The binder covers a patch of β-sheet and an adjoining loop on translation initiation factor IF-5A from an unclassified Diapherotrites archaeon. Exposed hydrophobic side chains on this surface lie among amides, threonines and glutamates. The structures here are all models, so every effect on binding is a prediction rather than a measurement.

Target sequence: MSDFKYVSANSCKEGSIIEIEGFPCKITSAEHSKPGKHGAAKIRFVGVDVFSDRKYNLVAASGDELKTPIIARGNAQVVANLGSTYQLMDLTTYETFEAPIPKEQDLVSKITNGCEVEYIRDDDKVRVLRTK

Starting binder, a 94-residue minibinder: GMRRMRRRLIRIYQRLMRRLGRDPDVNLAAVRVFHAPSYGLTFALFPAAASGEIEYVVKAKRVRDADGRDRMRFELRTPKGEKLDQIDLPPDAD

Here is the predicted structure of the unmutated complex.
């Protein structure tokens, strides 16, 4: 089960992580507006799912509370290429687990057995971000 | 070097498995050893003979004991990272 906190929409900016449509998204834009003298201030967010890179949009009142998921971040050594996944070992917890082969060809070309990678994880979702 | 550390990790694996009352047999060709120097860590993966899935991990790291002497700490762990046993030994051939 994913962990999260609540934050005020007004405090979220580019680089913040918020949940949009159930997905953990990194905000790429936040456009503020106030419709009329008596209308509530609103913020139009565009975010990118940190696991899939898909774009999502959210319009929130500035006082709304939004979920900000807690994304685990770690360093792992690649211990095998299993074909459709890498086998990783976290270098702090020593847990072994599988991660999907990244879509970024430049990243895949750098990954060999024994290399160290930085990854993110949320429940059953894992993404290798970069080699170290 | 790494061949010597590999043999040491295998011997420690067998010692700790016997201490736990578990089967110390190991397919030597299937043992994989890795070094993570930025973490001061060496470890060996012990796969199950039938499936090839990782069954145990032995990690080695230098530690300092209560008397200030350097030791090598060996931990036997599950694939989920659970520590099953450990032993601290003098550093050999370091």
């Amino acid at each position: 089960m994913s962990d999260f906190k609540y934050v005020s929409a007004n405090s979220c900016k580019e680089g913040s992580i918020i949940e949009i449509e159930g997905f953990p998204c990194k905000i790429t834009s936040a456009e503020h507006s106030k419709p009329g003298k008596h209308g509530a201030a609103k913020i139009r967010f565009v975010g990118v799912d940190v696991f899939s890179d898909r774009k999502y949009n959210l319009v929130a009142a500035s006082g709304d509370e939004l979920k900000t998921p807690i994304i685990a971040r770690g360093n792992a050594q690649v211990v095998a290429n299993l074909g459709s996944t890498y086998q990783l070992m976290d270098l702090t917890t020593y847990e072994t687990f599988e991660a999907p082969i990244p879509k970024e060809q430049d990243l895949v070309s750098k990954i060999t057995n024994g290399c160290e990678v930085e990854y993110i994880r949320d429940d059953d979702k894992v993404r290798v971000l970069r080699t170290k | 070097g790494m061949r010597r550390m590999r043999r040491r990790l295998i011997r420690i694996y067998q010692r700790l498995m016997r201490r736990l009352g578990r089967d110390p047999d190991v397919n030597l060709a299937a043992v994989r050893v890795f070094h993570a120097p930025s973490y001061g860590l060496t470890f060996a993966l012990f796969p199950a003979a039938a499936s090839g899935e990782i069954e145990y991990v032995v990690k080695a790291k230098r530690v300092r004991d209560a008397d200030g002497r350097d030791r090598m700490r060996f931990e036997l762990r599950t694939p989920k990272g659970e520590k099953l046993d450990q032993i601290d030994l003098p550093p050999d051939a370091d």

The binder's first strand runs along target Q77 and V79, while its second, third and fourth strands all reach target Y94. Substitutions always refer to the binder. Each mutant is built on the working design, meaning the best one so far, and compared with it.

A36N/S38N changes a first-strand alanine that only grazes target Q77, L91 and E116, and a loop serine that hydrogen-bonds to target E116. This mutant's predicted grip on the target is far tighter than before, and it becomes the working design. Binder N36 hydrogen-bonds to target Q77 and E116 and rests against L91, while binder N38 merely brushes target E116. An amide bridging these polar side chains plausibly outweighs the lost serine bond, though neither substitution is tested alone.

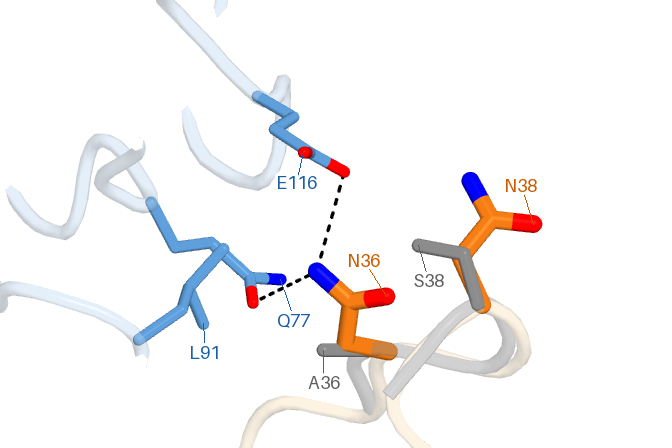
A36N/S38N with target Q77, L91 and E116, showing old side chains in gray, new ones in orange and target residues in blue. In every panel, a dashed line is a polar contact in that particular model; a bond that most other predictions lack is treated as absent in the text.

Y39R/R77H replaces a loop tyrosine that hydrogen-bonds to target N75 and leans on L91, and a fourth-strand arginine that lies against target Y94. It yields a binder predicted to grip much less firmly than the working design. Binder R39 keeps target L91 but trades the N75 bond for a salt bridge to E116, and binder H77 still meets target Y94. Farther off, binder I54 leaves target Q87 and T96, and binder P79 loses a bond to target T96. The salt bridge apparently cannot offset these losses.

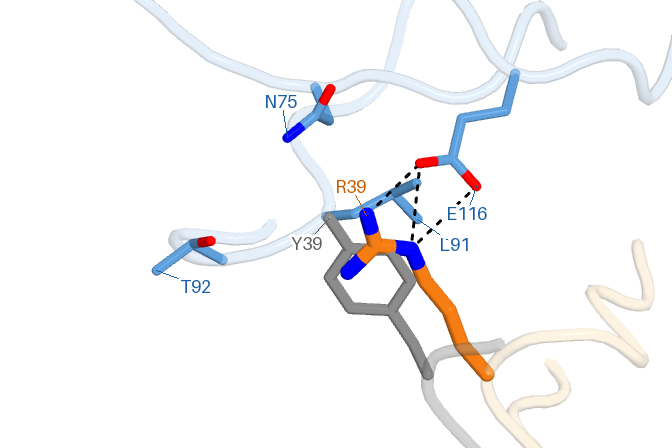
Y39R with target N75, L91, T92 and E116.

F43D/L45Y alters the second strand, where binder F43 sits on target Q77, V79 and M89 and binder L45 touches target V79. Compared with the working design, the mutant shows a large loss of predicted affinity. The model finds no reliable placement for it, so its contacts are unknown. Burying an aspartate against valine and methionine is a likely cost.

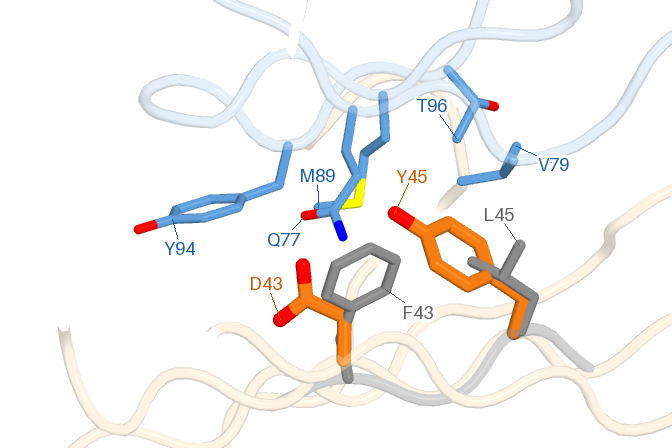
F43D/L45Y laid onto the earlier design's pose, with target Q77, V79, M89, Y94 and T96.

F43Y/R77K adds a hydroxyl to the binder ring over target Q77, V79 and M89, and swaps the binder arginine beside target Y94 for lysine. Modeled recognition of the target is much poorer, and no dependable pose emerges. Both changes look conservative, but a hydroxyl may be hard to accommodate on this largely nonpolar patch.

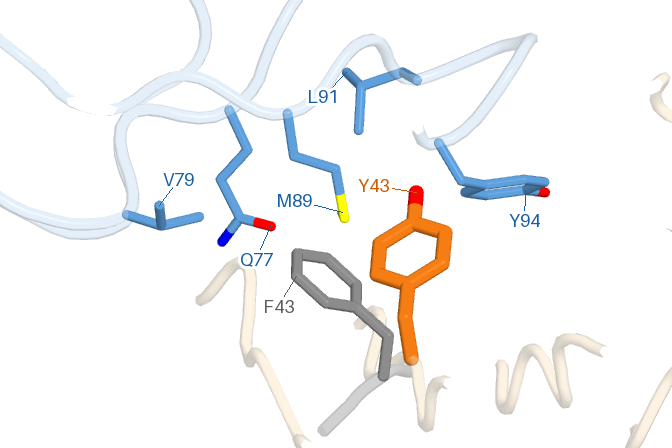
F43Y with target Q77, V79, M89, L91 and Y94.

Y39F/K80E removes the binder hydroxyl that bonds to target N75 and reverses the charge of a loop lysine that just reaches target E95. Against the working design, predicted binding is far weaker, and the pose is uncertain. Losing the N75 bond and placing one glutamate near another could both contribute.

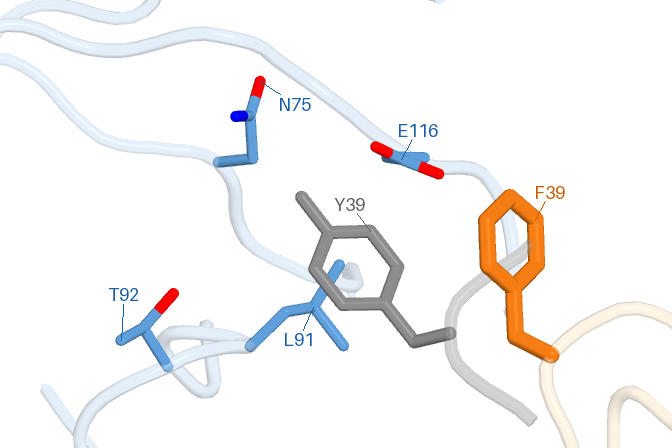
Y39F laid onto the earlier design's pose, with target N75, L91, T92 and E116.

N38Q/I54Q lengthens the loop amide that brushes target E116 and replaces a loop isoleucine resting on target Q87 and T96. With this pair, the binder's predicted hold loosens sharply. Binder Q38 still only grazes target E116, and binder Q54 has no lasting contact. Binder E55 gains a hydrogen bond to target Q87, but the bonds from the binder's H35 backbone to target Q77 and from binder N36 to target E116 disappear. Losing a hydrophobic support may let the binder shift.

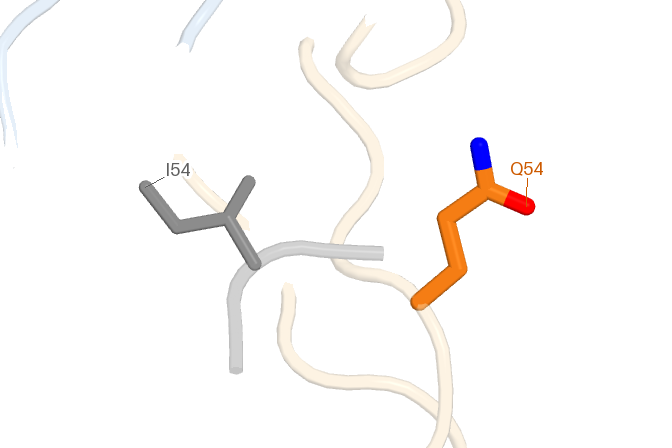
I54Q with the old binder laid onto the new pose, where no target residue is close enough to be drawn.

F34I/R77F replaces the first-strand phenylalanine lying on target V79 and G114, along with the binder arginine against target Y94. The mutant's computed grip is far looser than before, with no trustworthy pose. Glycine leaves room for a flat ring to approach the target backbone, and a branched isoleucine may fill that space poorly.

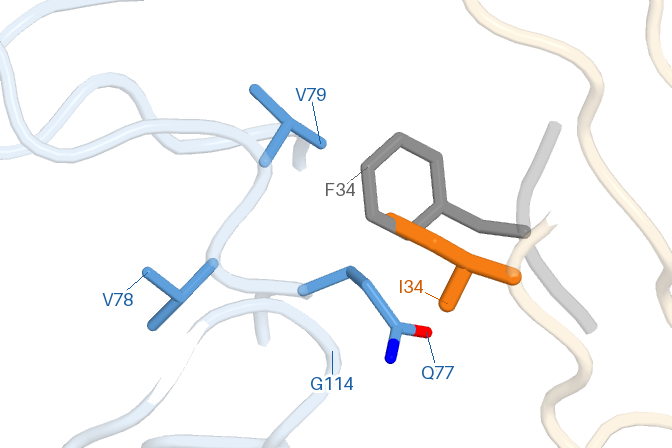
F34I with target Q77, V78, V79 and G114.

F34M/K80N changes the same binder ring over target V79 and G114, plus the loop lysine at the fringe of target E95. It yields a binder expected to grip much less firmly, and the model cannot place it with confidence. Methionine is hydrophobic but flexible, which hints that position 34 needs shape as well as nonpolar character.

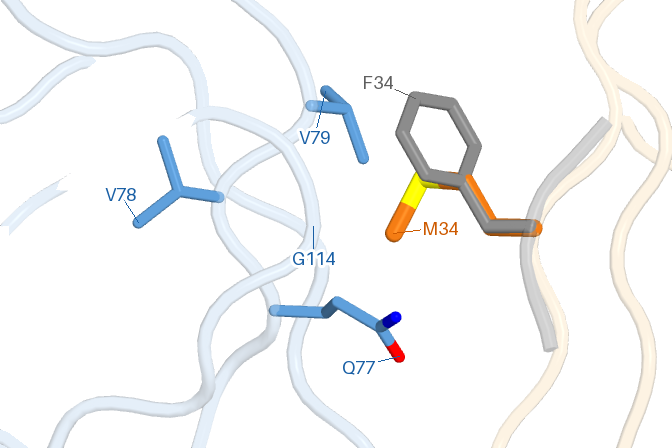
F34M laid onto the earlier design's pose, with target Q77, V78, V79 and G114.

Y39F/L41K alters the binder tyrosine that meets target N75 and L91, and a second-strand leucine nestled against target Y94. Relative to the working design, predicted affinity falls steeply, and the binding mode is unresolved. Phenylalanine cannot make the N75 bond, and lysine brings a charge into a nonpolar contact, so either could be responsible.

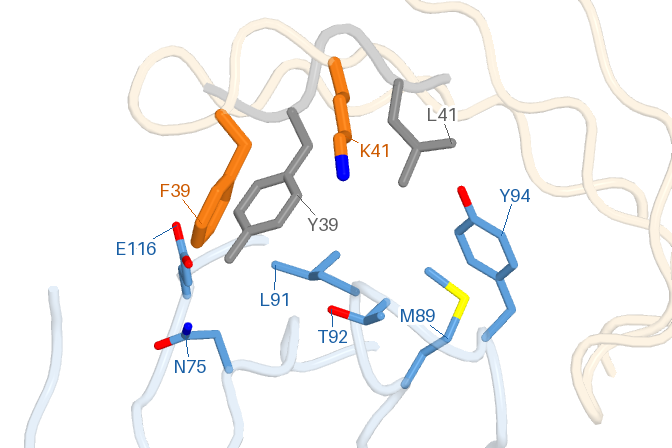
Y39F/L41K with target N75, M89, L91, T92, Y94 and E116.

F34L/F43Y changes both binder phenylalanines around target V79, the first also touching target G114 and the second target Q77 and M89. Predicted recognition is far poorer, without a credible pose. The result fits a need for both rings as they are, but does not separate their effects.

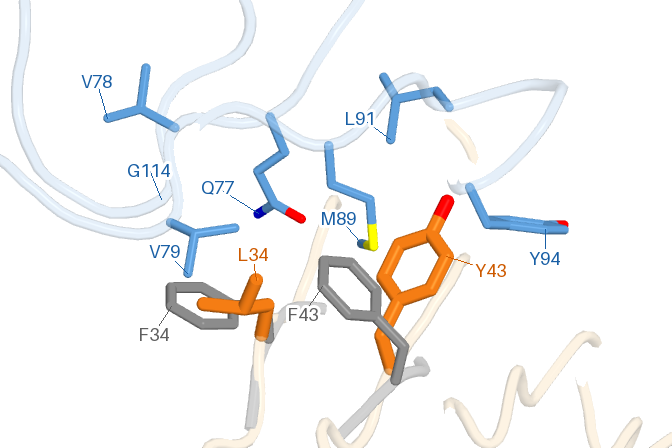
F34L/F43Y with target Q77, V78, V79, M89, L91, Y94 and G114.

K59Q/G81A replaces a third-strand lysine that lies against target Y94 and hydrogen-bonds to it, and a loop glycine that skims target T93, Y94 and E95. Versus the working design, modeled binding is much weaker, and no placement is convincing. Alanine might crowd the target or strain the binder loop, but there are no contacts to confirm a cause.

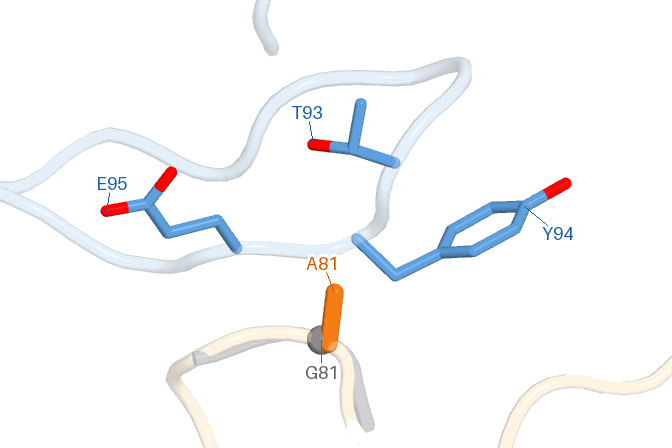
G81A laid onto the earlier design's pose, with target T93, Y94 and E95.

F43W/R77E enlarges the binder ring on target Q77, V79 and M89, and makes the binder position beside target Y94 acidic. The predicted hold loosens greatly, and the model does not settle on a pose. Tryptophan may be too bulky, and glutamate may be unwelcome near a target segment that includes E95.

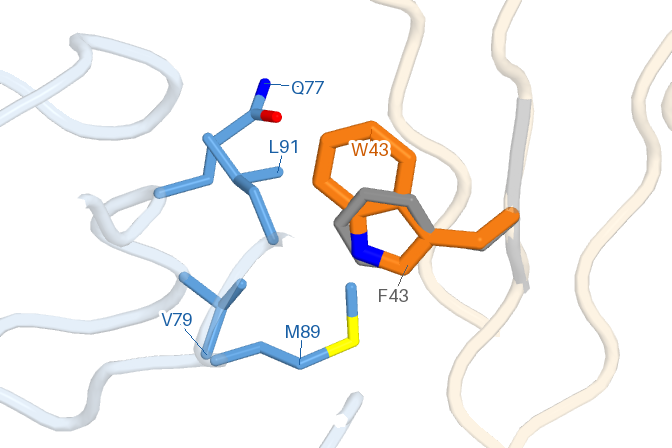
F43W laid onto the earlier design's pose, with target Q77, V79, M89 and L91.

R32Y/N36K changes the first-strand arginine that hydrogen-bonds to the target's V79 backbone and to Q87, and the binder asparagine that bridges target Q77 and E116 beside L91. The mutant's predicted grip is much looser than before, and its position is uncertain. Tyrosine probably cannot reproduce the arginine's bonds, and lysine, though complementary to glutamate, lacks the amide's ability to both donate and accept.

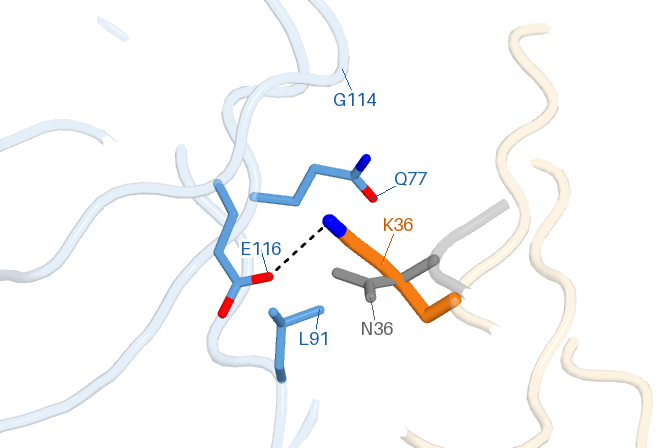
N36K with target Q77, L91, G114 and E116.

L45K/I54F replaces the binder leucine on target V79 and the binder isoleucine on target Q87 and T96. It yields a binder computed to grip far less firmly, with no reliable model of the complex. A charge beside valine and a larger ring in the isoleucine's place are both plausible liabilities.

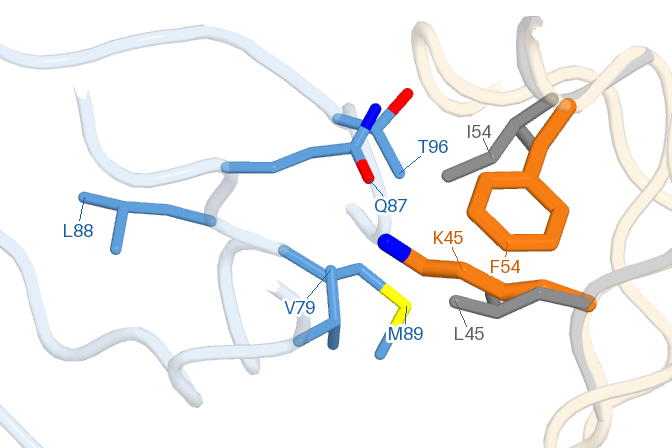
L45K/I54F laid onto the earlier design's pose, with target V79, Q87, L88, M89 and T96.

R32M/F34I alters the binder arginine bonded to target V79 and Q87, and the binder ring on target V79 and G114. Compared with the working design, the mutant shows a large drop in expected affinity and cannot be placed dependably. Methionine has no equivalent of arginine's hydrogen-bond donors, so the first strand presumably loses polar anchoring along with its ring.

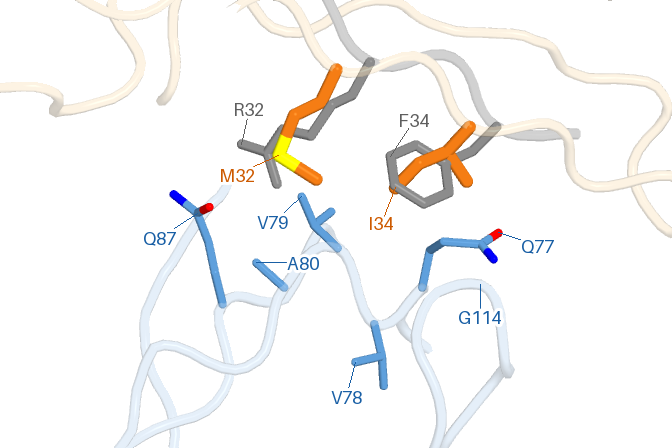
R32M/F34I with target Q77, V78, V79, A80, Q87 and G114.

K59A/R77H shortens two binder side chains that rest on target Y94, the lysine also hydrogen-bonding to it. Predicted recognition is better, and this mutant becomes the working design. Binder A59 and H77 both stay against target Y94, without the hydrogen bond. Compact side chains may suit the tyrosine, though the contacts do not explain the gain. In hindsight, Y39R is the likelier problem in Y39R/R77H, and losing the lysine's bond seems insufficient to explain K59Q/G81A.

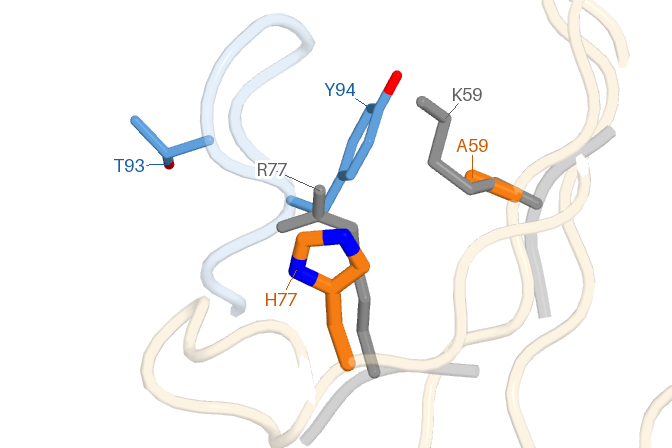
K59A/R77H with target T93 and Y94.

K61E/P79L changes a third-strand lysine that grazes target Y94 and a loop proline whose backbone hydrogen-bonds to target T96. Against the working design, predicted binding is weaker. Binder E61 remains marginal, and binder L79 keeps the bond to the target's T96 backbone but loses the other link to that residue. Binder V57 gains contact with target M89. Proline's rigidity may help present the loop, although the charge reversal could also matter.

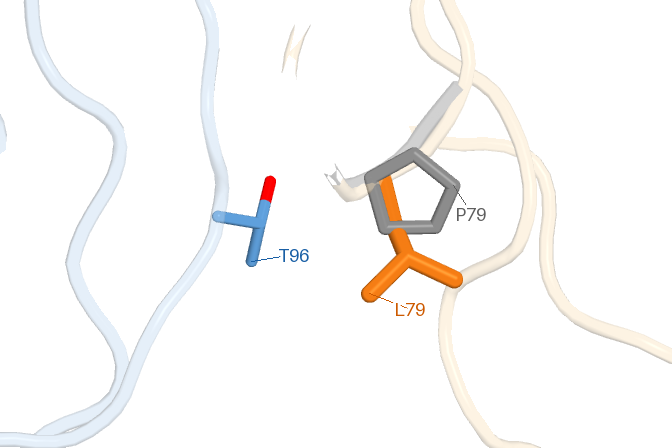
P79L with target T96.

L45Y/V57N replaces the binder leucine on target V79 and a third-strand valine in light contact with target M89, Y94 and T96. The modeled hold loosens. Binder Y45 hydrogen-bonds to target Q77 and lies across Q77, V79 and M89, while binder N57 only skims target M89 and Y94. Binder F34 gains target N113, and binder F43 gains target L91 and Y94. However, binder R32 loses its bond to target Q87, and binder H35 and N36 lose theirs to target Q77. The tyrosine seems to add packing at the expense of the first strand's hydrogen bonds.

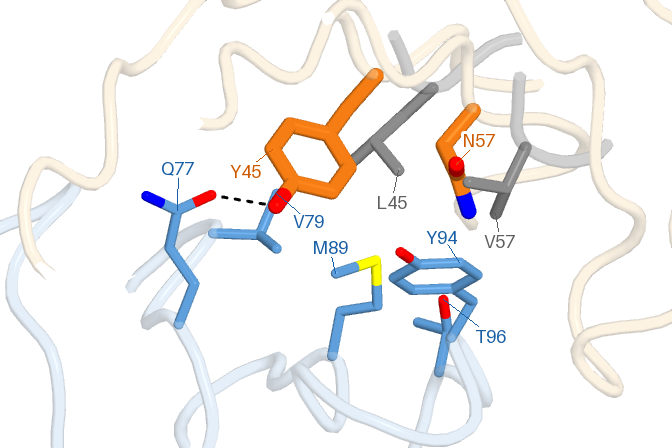
L45Y/V57N with target Q77, V79, M89, Y94 and T96.

L45V/A48S trims the binder leucine on target V79 and changes a loop alanine with no steady target contact. The mutant's predicted grip is about the same as before, so the working design stays. Binder V45 only just reaches target V79, and binder S48 makes no lasting contact. Binder V57 now meets target M89, perhaps offsetting the reduced packing and the loss of binder R32's bond to target Q87.

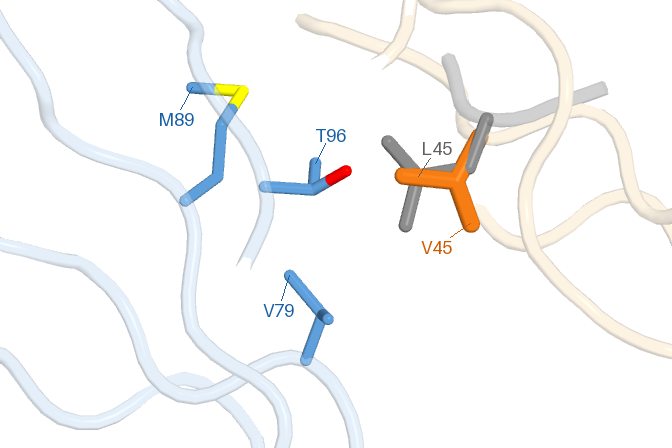
L45V with target V79, M89 and T96.

The best design overall carries A36N/S38N/K59A/R77H. It is predicted to bind far better than the starting binder, and its interface is modeled with confidence.

Final sequence: GMRRMRRRLIRIYQRLMRRLGRDPDVNLAAVRVFHNPNYGLTFALFPAAASGEIEYVVAAKRVRDADGRDRMRFELHTPKGEKLDQIDLPPDAD

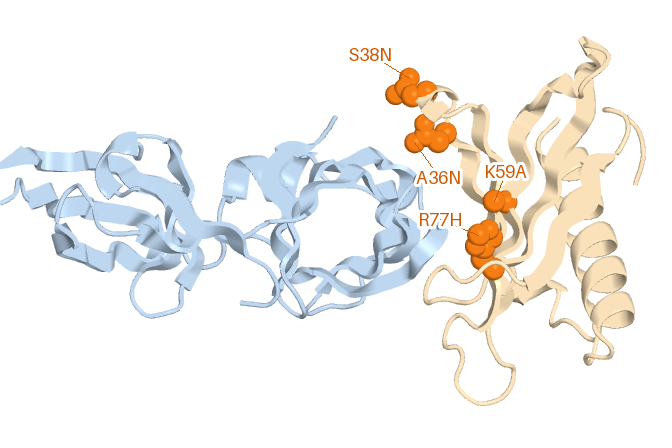
The final complex, with the target in pale blue, the binder in pale orange and side chains that differ from the start as orange spheres.

The predictions favor a hydrophobic center bordered by well-placed hydrogen bonds, although substitutions always came in pairs, so single-position preferences are inferences. At the center, they favor phenylalanine at binder 34 over target V79 and G114, and at binder 43 over target Q77, V79 and M89. Aliphatic side chains support these rings: leucine or valine at binder 45, and isoleucine at binder 54 against target Q87 and T96. Target Y94 is best served by binder L41 with the compact A59 and H77.

Around this center, the models favor binder R32 bonding to the target's V79 backbone, the binder's H35 backbone bonding to target Q77, and binder N36 bridging target Q77 and E116. Binder Y39 supplies a hydroxyl for target N75, and binder P79 presents its backbone to target T96. The predictions argue against replacing either central ring, even conservatively, putting charges at binder 41, 43 or 45, and adding bulk that gains contacts at the cost of the first strand's hydrogen bonds.